The target is a NUDIX family hydrolase, or possibly one domain of it.

Target sequence: MELWDLYNADGIKTGNVIKRGNSIEDGYYHLAVEVWILNSNSQILIQKRSKSKKTLPNMWGMTTGCIVSGEESLEGAIREAKEEIGIDITKDEMKIFRSMTHEDTLWDVYLVKKEYDISKAILQEEEVSDIKWVSTDEIRQLLKEGLFFEYPEIYELLSEIDNNKLNI

Starting antibody Fv, numbered sequentially along each chain: VH: EVQLQQSGAELVRAGSSVKMSCKASGYNITDDDMNWVKQRPGQGLEWIGYIDPEDGSTKYNEKFKGKTTLTVDKSSSTAYMQLRSLTSEDSAVYFCARKIYDFTTSFFAYWGQGTTLTVSS VL: DIQMTQTTSSLSASLGDRVTISCRASQDIGHKLNWYQQKPDGTVSLLIYYASNLESGVPSRFSGSGSGTDYSLTISNLEQEDIATYFCQQGRRNSTTFGGGTKLEIK

Structure prediction before any mutation:
Amino acid sequence: MELWDLYNADGIKTGNVIKRGNSIEDGYYHLAVEVWILNSNSQILIQKRSKSKKTLPNMWGMTTGCIVSGEESLEGAIREAKEEIGIDITKDEMKIFRSMTHEDTLWDVYLVKKEYDISKAILQEEEVSDIKWVSTDEIRQLLKEGLFFEYPEIYELLSEIDNNKLNI
Amino acid sequence: EVQLQQSGAELVRAGSSVKMSCKASGYNITDDDMNWVKQRPGQGLEWIGYIDPEDGSTKYNEKFKGKTTLTVDKSSSTAYMQLRSLTSEDSAVYFCARKIYDFTTSFFAYWGQGTTLTVSS
Amino acid sequence: DIQMTQTTSSLSASLGDRVTISCRASQDIGHKLNWYQQKPDGTVSLLIYYASNLESGVPSRFSGSGSGTDYSLTISNLEQEDIATYFCQQGRRNSTTFGGGTKLEIK
Repeated sequence: MELWDLYNADGIKTGNVIKRGNSIEDGYYHLAVEVWILNSNSQILIQKRSKSKKTLPNMWGMTTGCIVSGEESLEGAIREAKEEIGIDITKDEMKIFRSMTHEDTLWDVYLVKKEYDISKAILQEEEVSDIKWVSTDEIRQLLKEGLFFEYPEIYELLSEIDNNKLNI
Repeated sequence: EVQLQQSGAELVRAGSSVKMSCKASGYNITDDDMNWVKQRPGQGLEWIGYIDPEDGSTKYNEKFKGKTTLTVDKSSSTAYMQLRSLTSEDSAVYFCARKIYDFTTSFFAYWGQGTTLTVSS
Repeated sequence: DIQMTQTTSSLSASLGDRVTISCRASQDIGHKLNWYQQKPDGTVSLLIYYASNLESGVPSRFSGSGSGTDYSLTISNLEQEDIATYFCQQGRRNSTTFGGGTKLEIK
């Protein structure tokens, strides 16, 4: 049983706990994270959902996950990246890009500048079937083809990467 | 392969009780809530409630509180629904359905074949 | 509880037609709208989740759209196998509710 802490709109834990997948009442939120990993060539590490996933099989996207009860945002972002694609990221490597709200979910979007040898990656095979380094233009092409998940912030973030406006 | 196999059709007298089953295979029954849905002849779908097979906790549609009891036997991977004080209004097909939460949403991903209940006077 | 309304209970169309089935929620459900198909033999299956995502194995002629309180299911090239009753369902509350259903027939 996976449990989530509930937060208010300001991102403060309320002390209430809810079971994953239960409805969240108005004014309450659970927390999720999104991790963007960039290498020194301005390429982005993307991952492909396994064909066995019930939702969005074979869809490309970023490392994402829900923060479990008792866990903090940064801690959970590190955990999700390790679990899904085997990458070890330190707290000092993680930079917050944006905190935002979408429906019943608070999102913390992290940026990481880090090299990773994908030939040695250990993937959580029931979740992730592939990873690759791609340019921002390759992501735009996947979006056009409907093969990459269309995150609300995606075009703004891709533009910031292209214009070298990120402080990482 | 995920399957939900429901027990066979029932013909019962008004005023009695009935207990029907939903056997889960191809996954661990404790992974997700088991939901129950009613459909009267020629009518739509009506949610009855769910049980969390891990701890046995339940939630019922208010309309079915007092009428319905949901239980689970983890060792046999079987969920049960009992209906009491049967009337002709309880004549319906009853479905079990596994609720999946994935990618910020939930839905009834897998359905049993349904159990037809006929209540006679 | 959130009421789900499908005002059209029965719909007749010809093979090859484009068919749209509407669903309205009594309040904003934030895209947490699912569509189910019930075949004439009584079998129920998931078609669409989160308003617009097709379940694996569902033909691409099916599509879903909408937001807030208003949602629709479209079949772009009606085939014989699409004879069924279609139900919307809100996943916004644990106390979930279904629309009344829209029975699709071939004329």

Every structure and binding outcome here is a computational prediction, not a measurement.

## Round 1: heavy-chain T104

Might heavy-chain T104->F bind more poorly?

Prediction: No, binding should be similar. This CDR-H3 threonine only grazes target W107. Phenylalanine rests against it, but the added aromatic contact brings no clear benefit. The starting design remains the baseline.

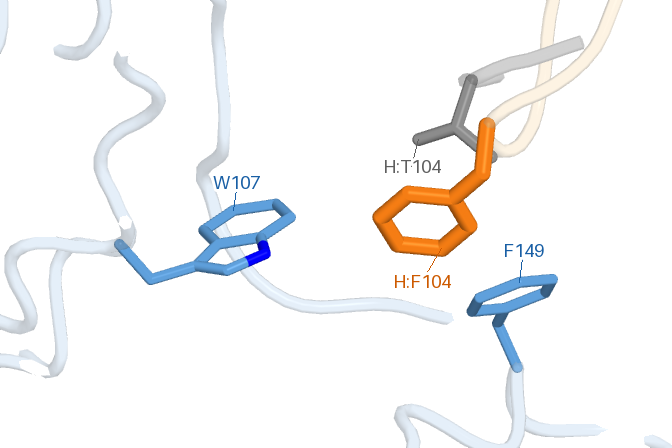
Heavy-chain T104->F near target W107 and F149, with the old side chain gray, the new one orange and target residues blue. Only one of the repeated predictions is pictured each time, with dashes for its possible hydrogen bonds; the text goes by what most predictions agree on, which may be fewer bonds.

## Round 2: heavy-chain D102

Would heavy-chain D102->S loosen the antibody's grip?

Prediction: Yes, greatly. The CDR-H3 aspartate forms salt bridges with target R49 and K53 and hydrogen-bonds to T55. The serine variant has no reliable pose, probably because a neutral side chain cannot balance this positive patch. D102 stays.

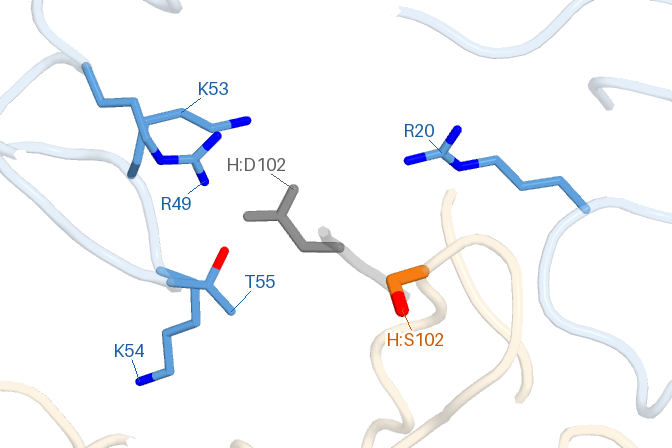
Heavy-chain D102->S, overlaid on the earlier pose, near target R49, K53 and T55.

## Round 3: light-chain N94

What does light-chain N94->S do to affinity?

Prediction: It leaves it about unchanged. In CDR-L3, asparagine lies against target N22 and S23 and hydrogen-bonds to S23. Serine keeps only a bond from its own backbone to S23, suggesting the amide contributes little. The baseline stands.

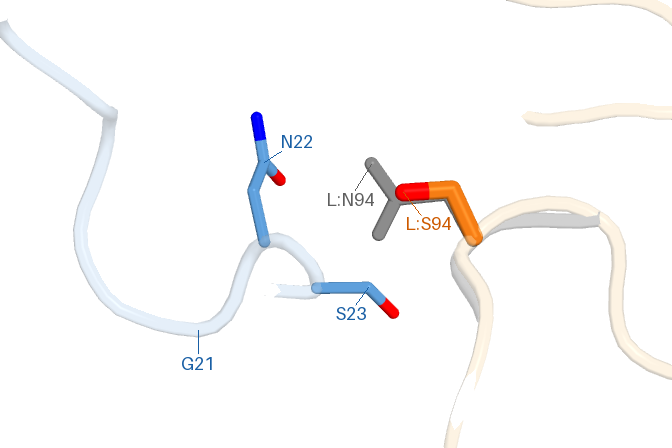
Light-chain N94->S beside target G21, N22 and S23.

## Round 4: heavy-chain F103

Is heavy-chain F103->T likely to hurt the interaction?

Prediction: Yes, severely. This CDR-H3 ring nestles against target L56 and F149. Threonine is probably too small and polar for that hydrophobic surface, and the variant cannot be placed with confidence. F103 stays.

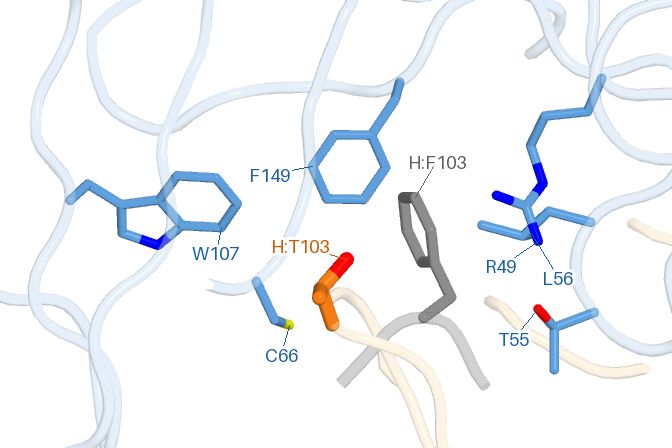
Heavy-chain F103->T near target R49, L56 and F149.

## Round 5: heavy-chain Y101, light-chain Y49

Might heavy-chain Y101->F with light-chain Y49->N bind more poorly?

Prediction: No, it should bind better. In CDR-H3, phenylalanine keeps tyrosine's packing against target W4, R20 and G21, though a backbone hydrogen bond to R20 disappears.

In the light-chain framework, Y49 lies against target T55 and bonds to the L56 backbone, whereas the smaller asparagine bonds to T55. Heavy-chain F103 and light-chain N53 now also touch that threonine. Neither swap can be credited alone, and both enter the baseline.

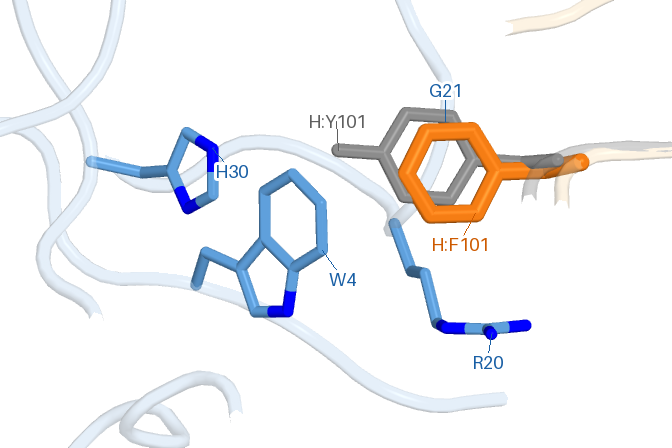
Heavy-chain Y101->F beside target W4, R20 and G21.

## Round 6: light-chain R93

Would light-chain R93->L weaken the hold on the target?

Prediction: No, the hold stays much the same. Leucine gives up a CDR-L3 salt bridge with target D26 and merely brushes S23. That charge pair seems dispensable, but the swap gains nothing and is dropped.

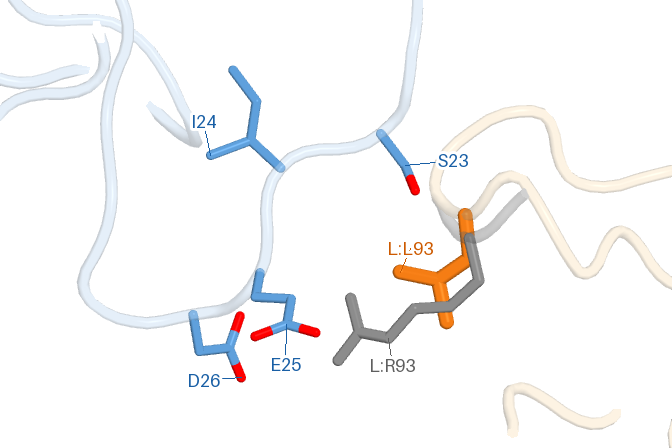
Light-chain R93->L near target S23 and D26.

## Round 7: heavy-chain F107

How does heavy-chain F107->V affect affinity?

Prediction: It lowers it sharply. The CDR-H3 ring lies against target K54, while valine makes no lasting target contact. Light-chain N53 also loses its hold on target T55 and L56, so the ring may support neighbouring contacts too. F107 stays.

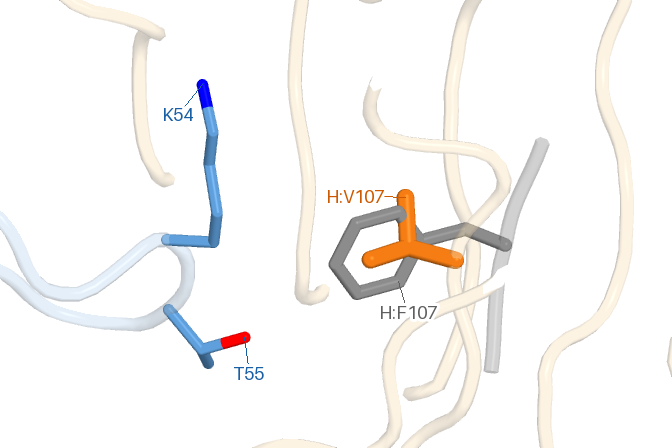
Heavy-chain F107->V near target K54 and T55.

## Round 8: light-chain G30

Could light-chain G30->Y harm the interaction?

Prediction: No, it should help. The CDR-L1 glycine scarcely reaches target E103, whereas tyrosine covers both H102 and E103, plausibly filling unused space. Light-chain K32 switches its salt bridge from target D104 to E103, and light-chain H31 loses its bond to E103. Y30 joins the baseline.

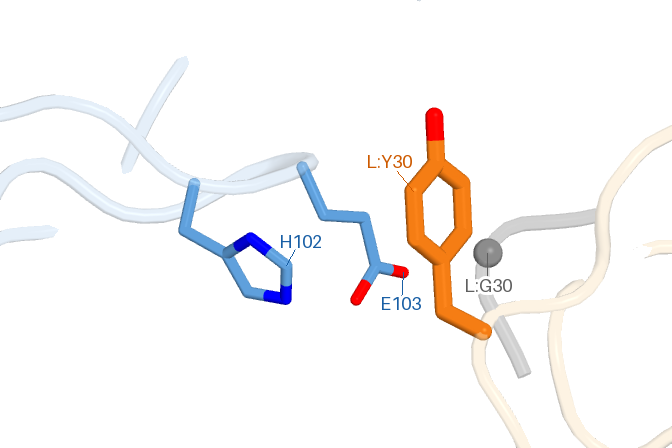
Light-chain G30->Y beside target H102 and E103.

## Round 9: light-chain N49

Might light-chain N49->D be expected to bind more poorly?

Prediction: No, better binding is expected. Aspartate keeps the hydrogen bond to target T55, while losing asparagine's packing there and its bond to the K54 backbone. Negative charge may suit the nearby target lysines, although D49 forms no salt bridge. It is carried forward.

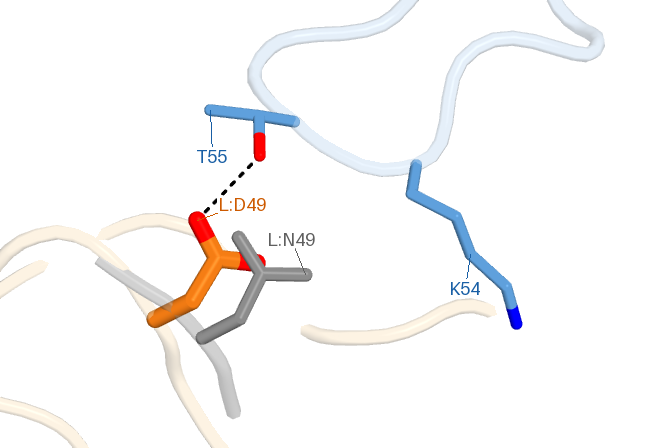
Light-chain N49->D beside target K54 and T55.

## Round 10: heavy-chain D52

If heavy-chain D52->G were made, would the grip loosen?

Prediction: Yes, substantially. The CDR-H2 aspartate forms a salt bridge with target K19, while glycine only skims N22. The pose shifts and heavy-chain D33 loses its own bridge to that lysine, suggesting the two acids anchor it together. D52 stays.

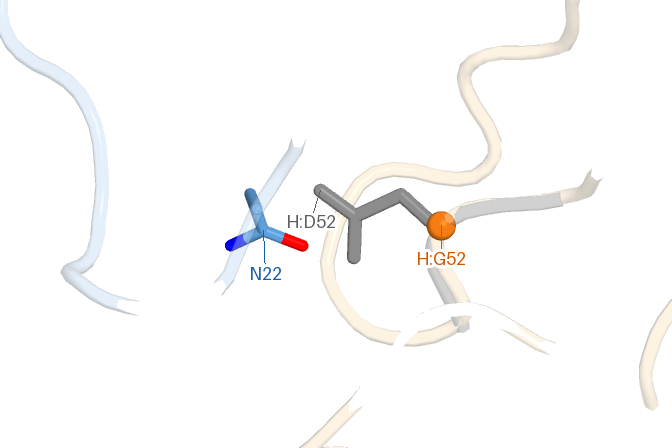
Heavy-chain D52->G near target N22, with the old binder overlaid on the new pose.

## Round 11: light-chain R93

What does light-chain R93->K do to affinity?

Prediction: Very little. In the current baseline, arginine pairs with target D26 and bonds to the backbones of I24, E25, Y28 and E103. Lysine hardly touches S23, and the pose shifts. New CDR-H3 contacts might compensate, but the contacts do not clearly explain the tie. R93 stays.

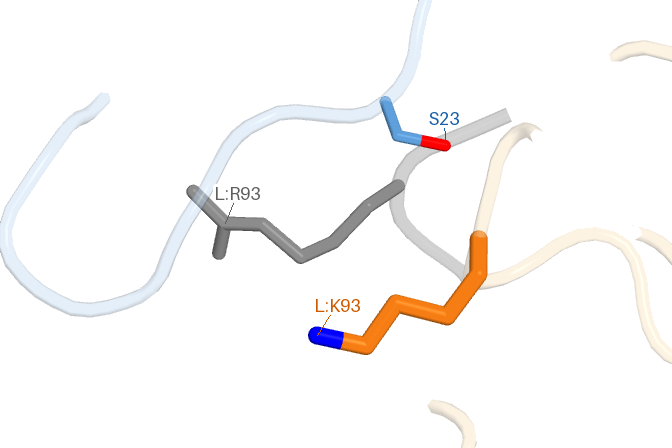
Light-chain R93->K near target S23, with the old binder overlaid on the new pose.

## Round 12: heavy-chain N28

Is heavy-chain N28->D likely to hurt binding?

Prediction: No, binding probably stays the same. Neither residue at this CDR-H1 position makes steady target contact, so the added charge has no obvious partner. The baseline is unchanged.

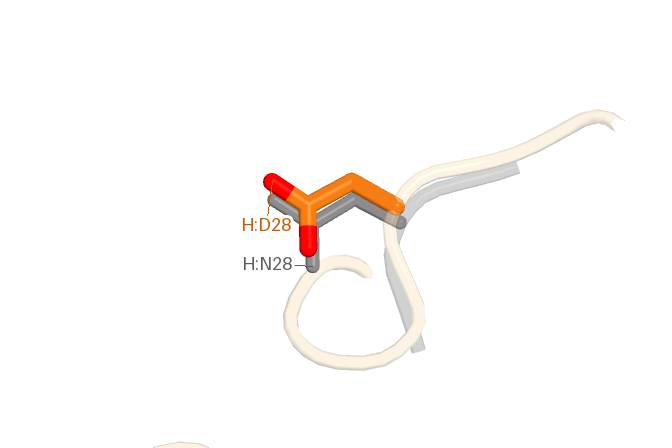
Heavy-chain N28->D, with no target residue close enough to draw.

## Round 13: heavy-chain F103 and F107

Might heavy-chain F103->M with heavy-chain F107->Y bind more poorly?

Prediction: Yes, poorer binding is expected. Methionine retains contact with target R49 and F149 but loses T55 and L56. Tyrosine still lies against target K54 and adds a hydrogen bond to T55. A flexible chain may fill the hydrophobic site less well than a ring, though neither swap is tested alone. Both are dropped.

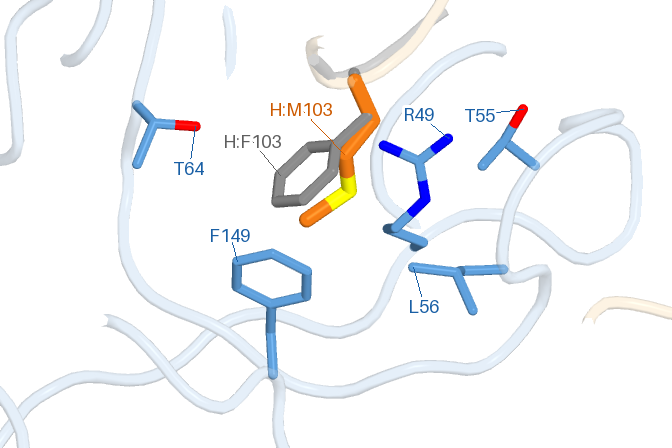
Heavy-chain F103->M near target R49, T55, L56 and F149.

## Round 14: heavy-chain T104, light-chain N94

Would heavy-chain T104->F with light-chain N94->T loosen the grip?

Prediction: Yes, by a wide margin. Where threonine grazes target W107, phenylalanine also presses against H30, A32 and C66. Light-chain position 94 trades contacts with target G21 and N22 for bonds to S23, while heavy-chain T30 and K59 lose bonds to target K19 and S23.

T104->F alone is neutral in round 1, but on a different baseline, so the cause remains uncertain. Neither swap is kept.

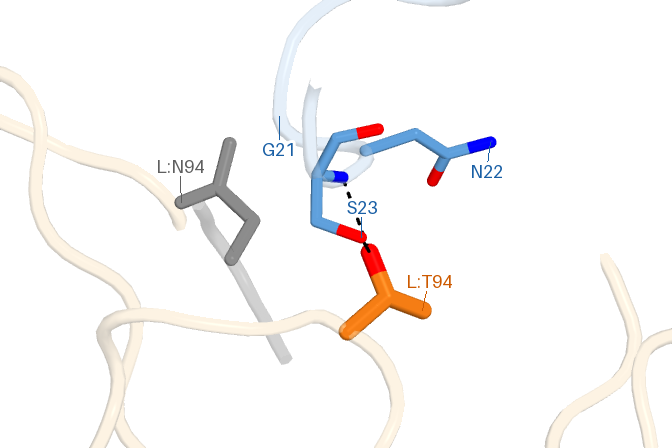
Light-chain N94->T near target G21, N22 and S23, with the old binder overlaid on the new pose.

## Round 15: heavy-chain Y50, light-chain N53

How does heavy-chain Y50->L with light-chain N53->Y affect affinity?

Prediction: It leaves it roughly unchanged. Leucine loses the CDR-H2 contact with target N22. In CDR-L2, tyrosine gives up asparagine's bonds to the backbones of target K54 and L56 and rests against L56 and P57. Gains and losses may cancel, and the baseline stands.

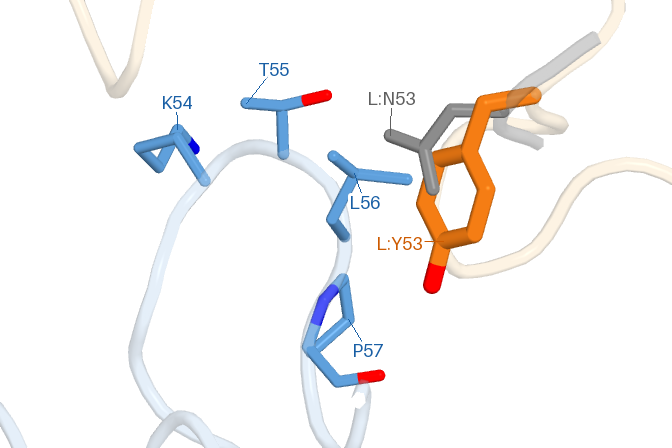
Light-chain N53->Y near target K54, L56 and P57.

## Round 16: heavy-chain F101 and A109

Could heavy-chain F101->Y with heavy-chain A109->T harm the interaction?

Prediction: No, it probably stays the same. Tyrosine keeps the packing against target W4, R20 and G21 and restores the backbone bond to R20. Neither residue at CDR-H3 position 109 holds a target contact. Either ring seems acceptable at 101, hinting that round 5's gain comes from the light-chain swap. The baseline is retained.

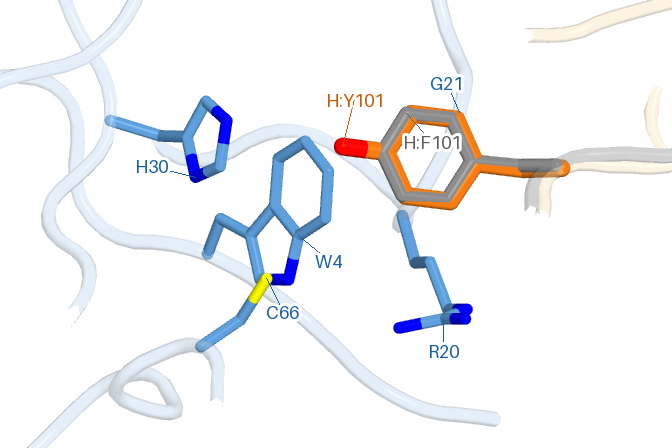
Heavy-chain F101->Y beside target W4, R20 and G21.

## The final design

The best design is the round 9 baseline, carrying heavy-chain Y101->F, light-chain G30->Y and light-chain Y49->D. It is predicted to bind far better than the start, with a confidently modelled interface.

Final sequence: VH: EVQLQQSGAELVRAGSSVKMSCKASGYNITDDDMNWVKQRPGQGLEWIGYIDPEDGSTKYNEKFKGKTTLTVDKSSSTAYMQLRSLTSEDSAVYFCARKIFDFTTSFFAYWGQGTTLTVSS VL: DIQMTQTTSSLSASLGDRVTISCRASQDIYHKLNWYQQKPDGTVSLLIDYASNLESGVPSRFSGSGSGTDYSLTISNLEQEDIATYFCQQGRRNSTTFGGGTKLEIK

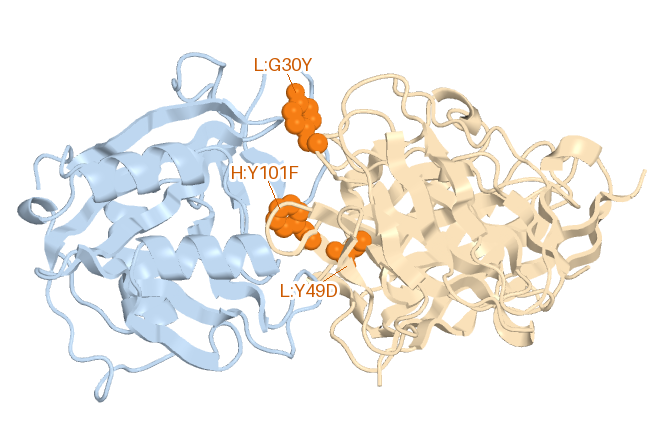
The final complex, with the target pale blue, the binder pale orange and side chains that differ from the start as orange spheres.

## What this target wants

The predictions favor acids facing the target's positive residues: heavy-chain D102 at R49 and K53, and heavy-chain D33 and D52 at K19. They also favor light-chain D49, a small acid bonded to target T55.

Aromatic rings supply the favored packing: heavy-chain F103 against target L56 and F149, heavy-chain F107 against K54, heavy-chain F101 or Y101 against W4, R20 and G21, and light-chain Y30 against H102 and E103.

The predictions argue against small neutral replacements at heavy-chain D52, D102, F103 or F107, and against the paired swaps of rounds 13 and 14. Light-chain R93 and heavy-chain N28 appear more tolerant, and extra contacts alone do not ensure better predicted binding.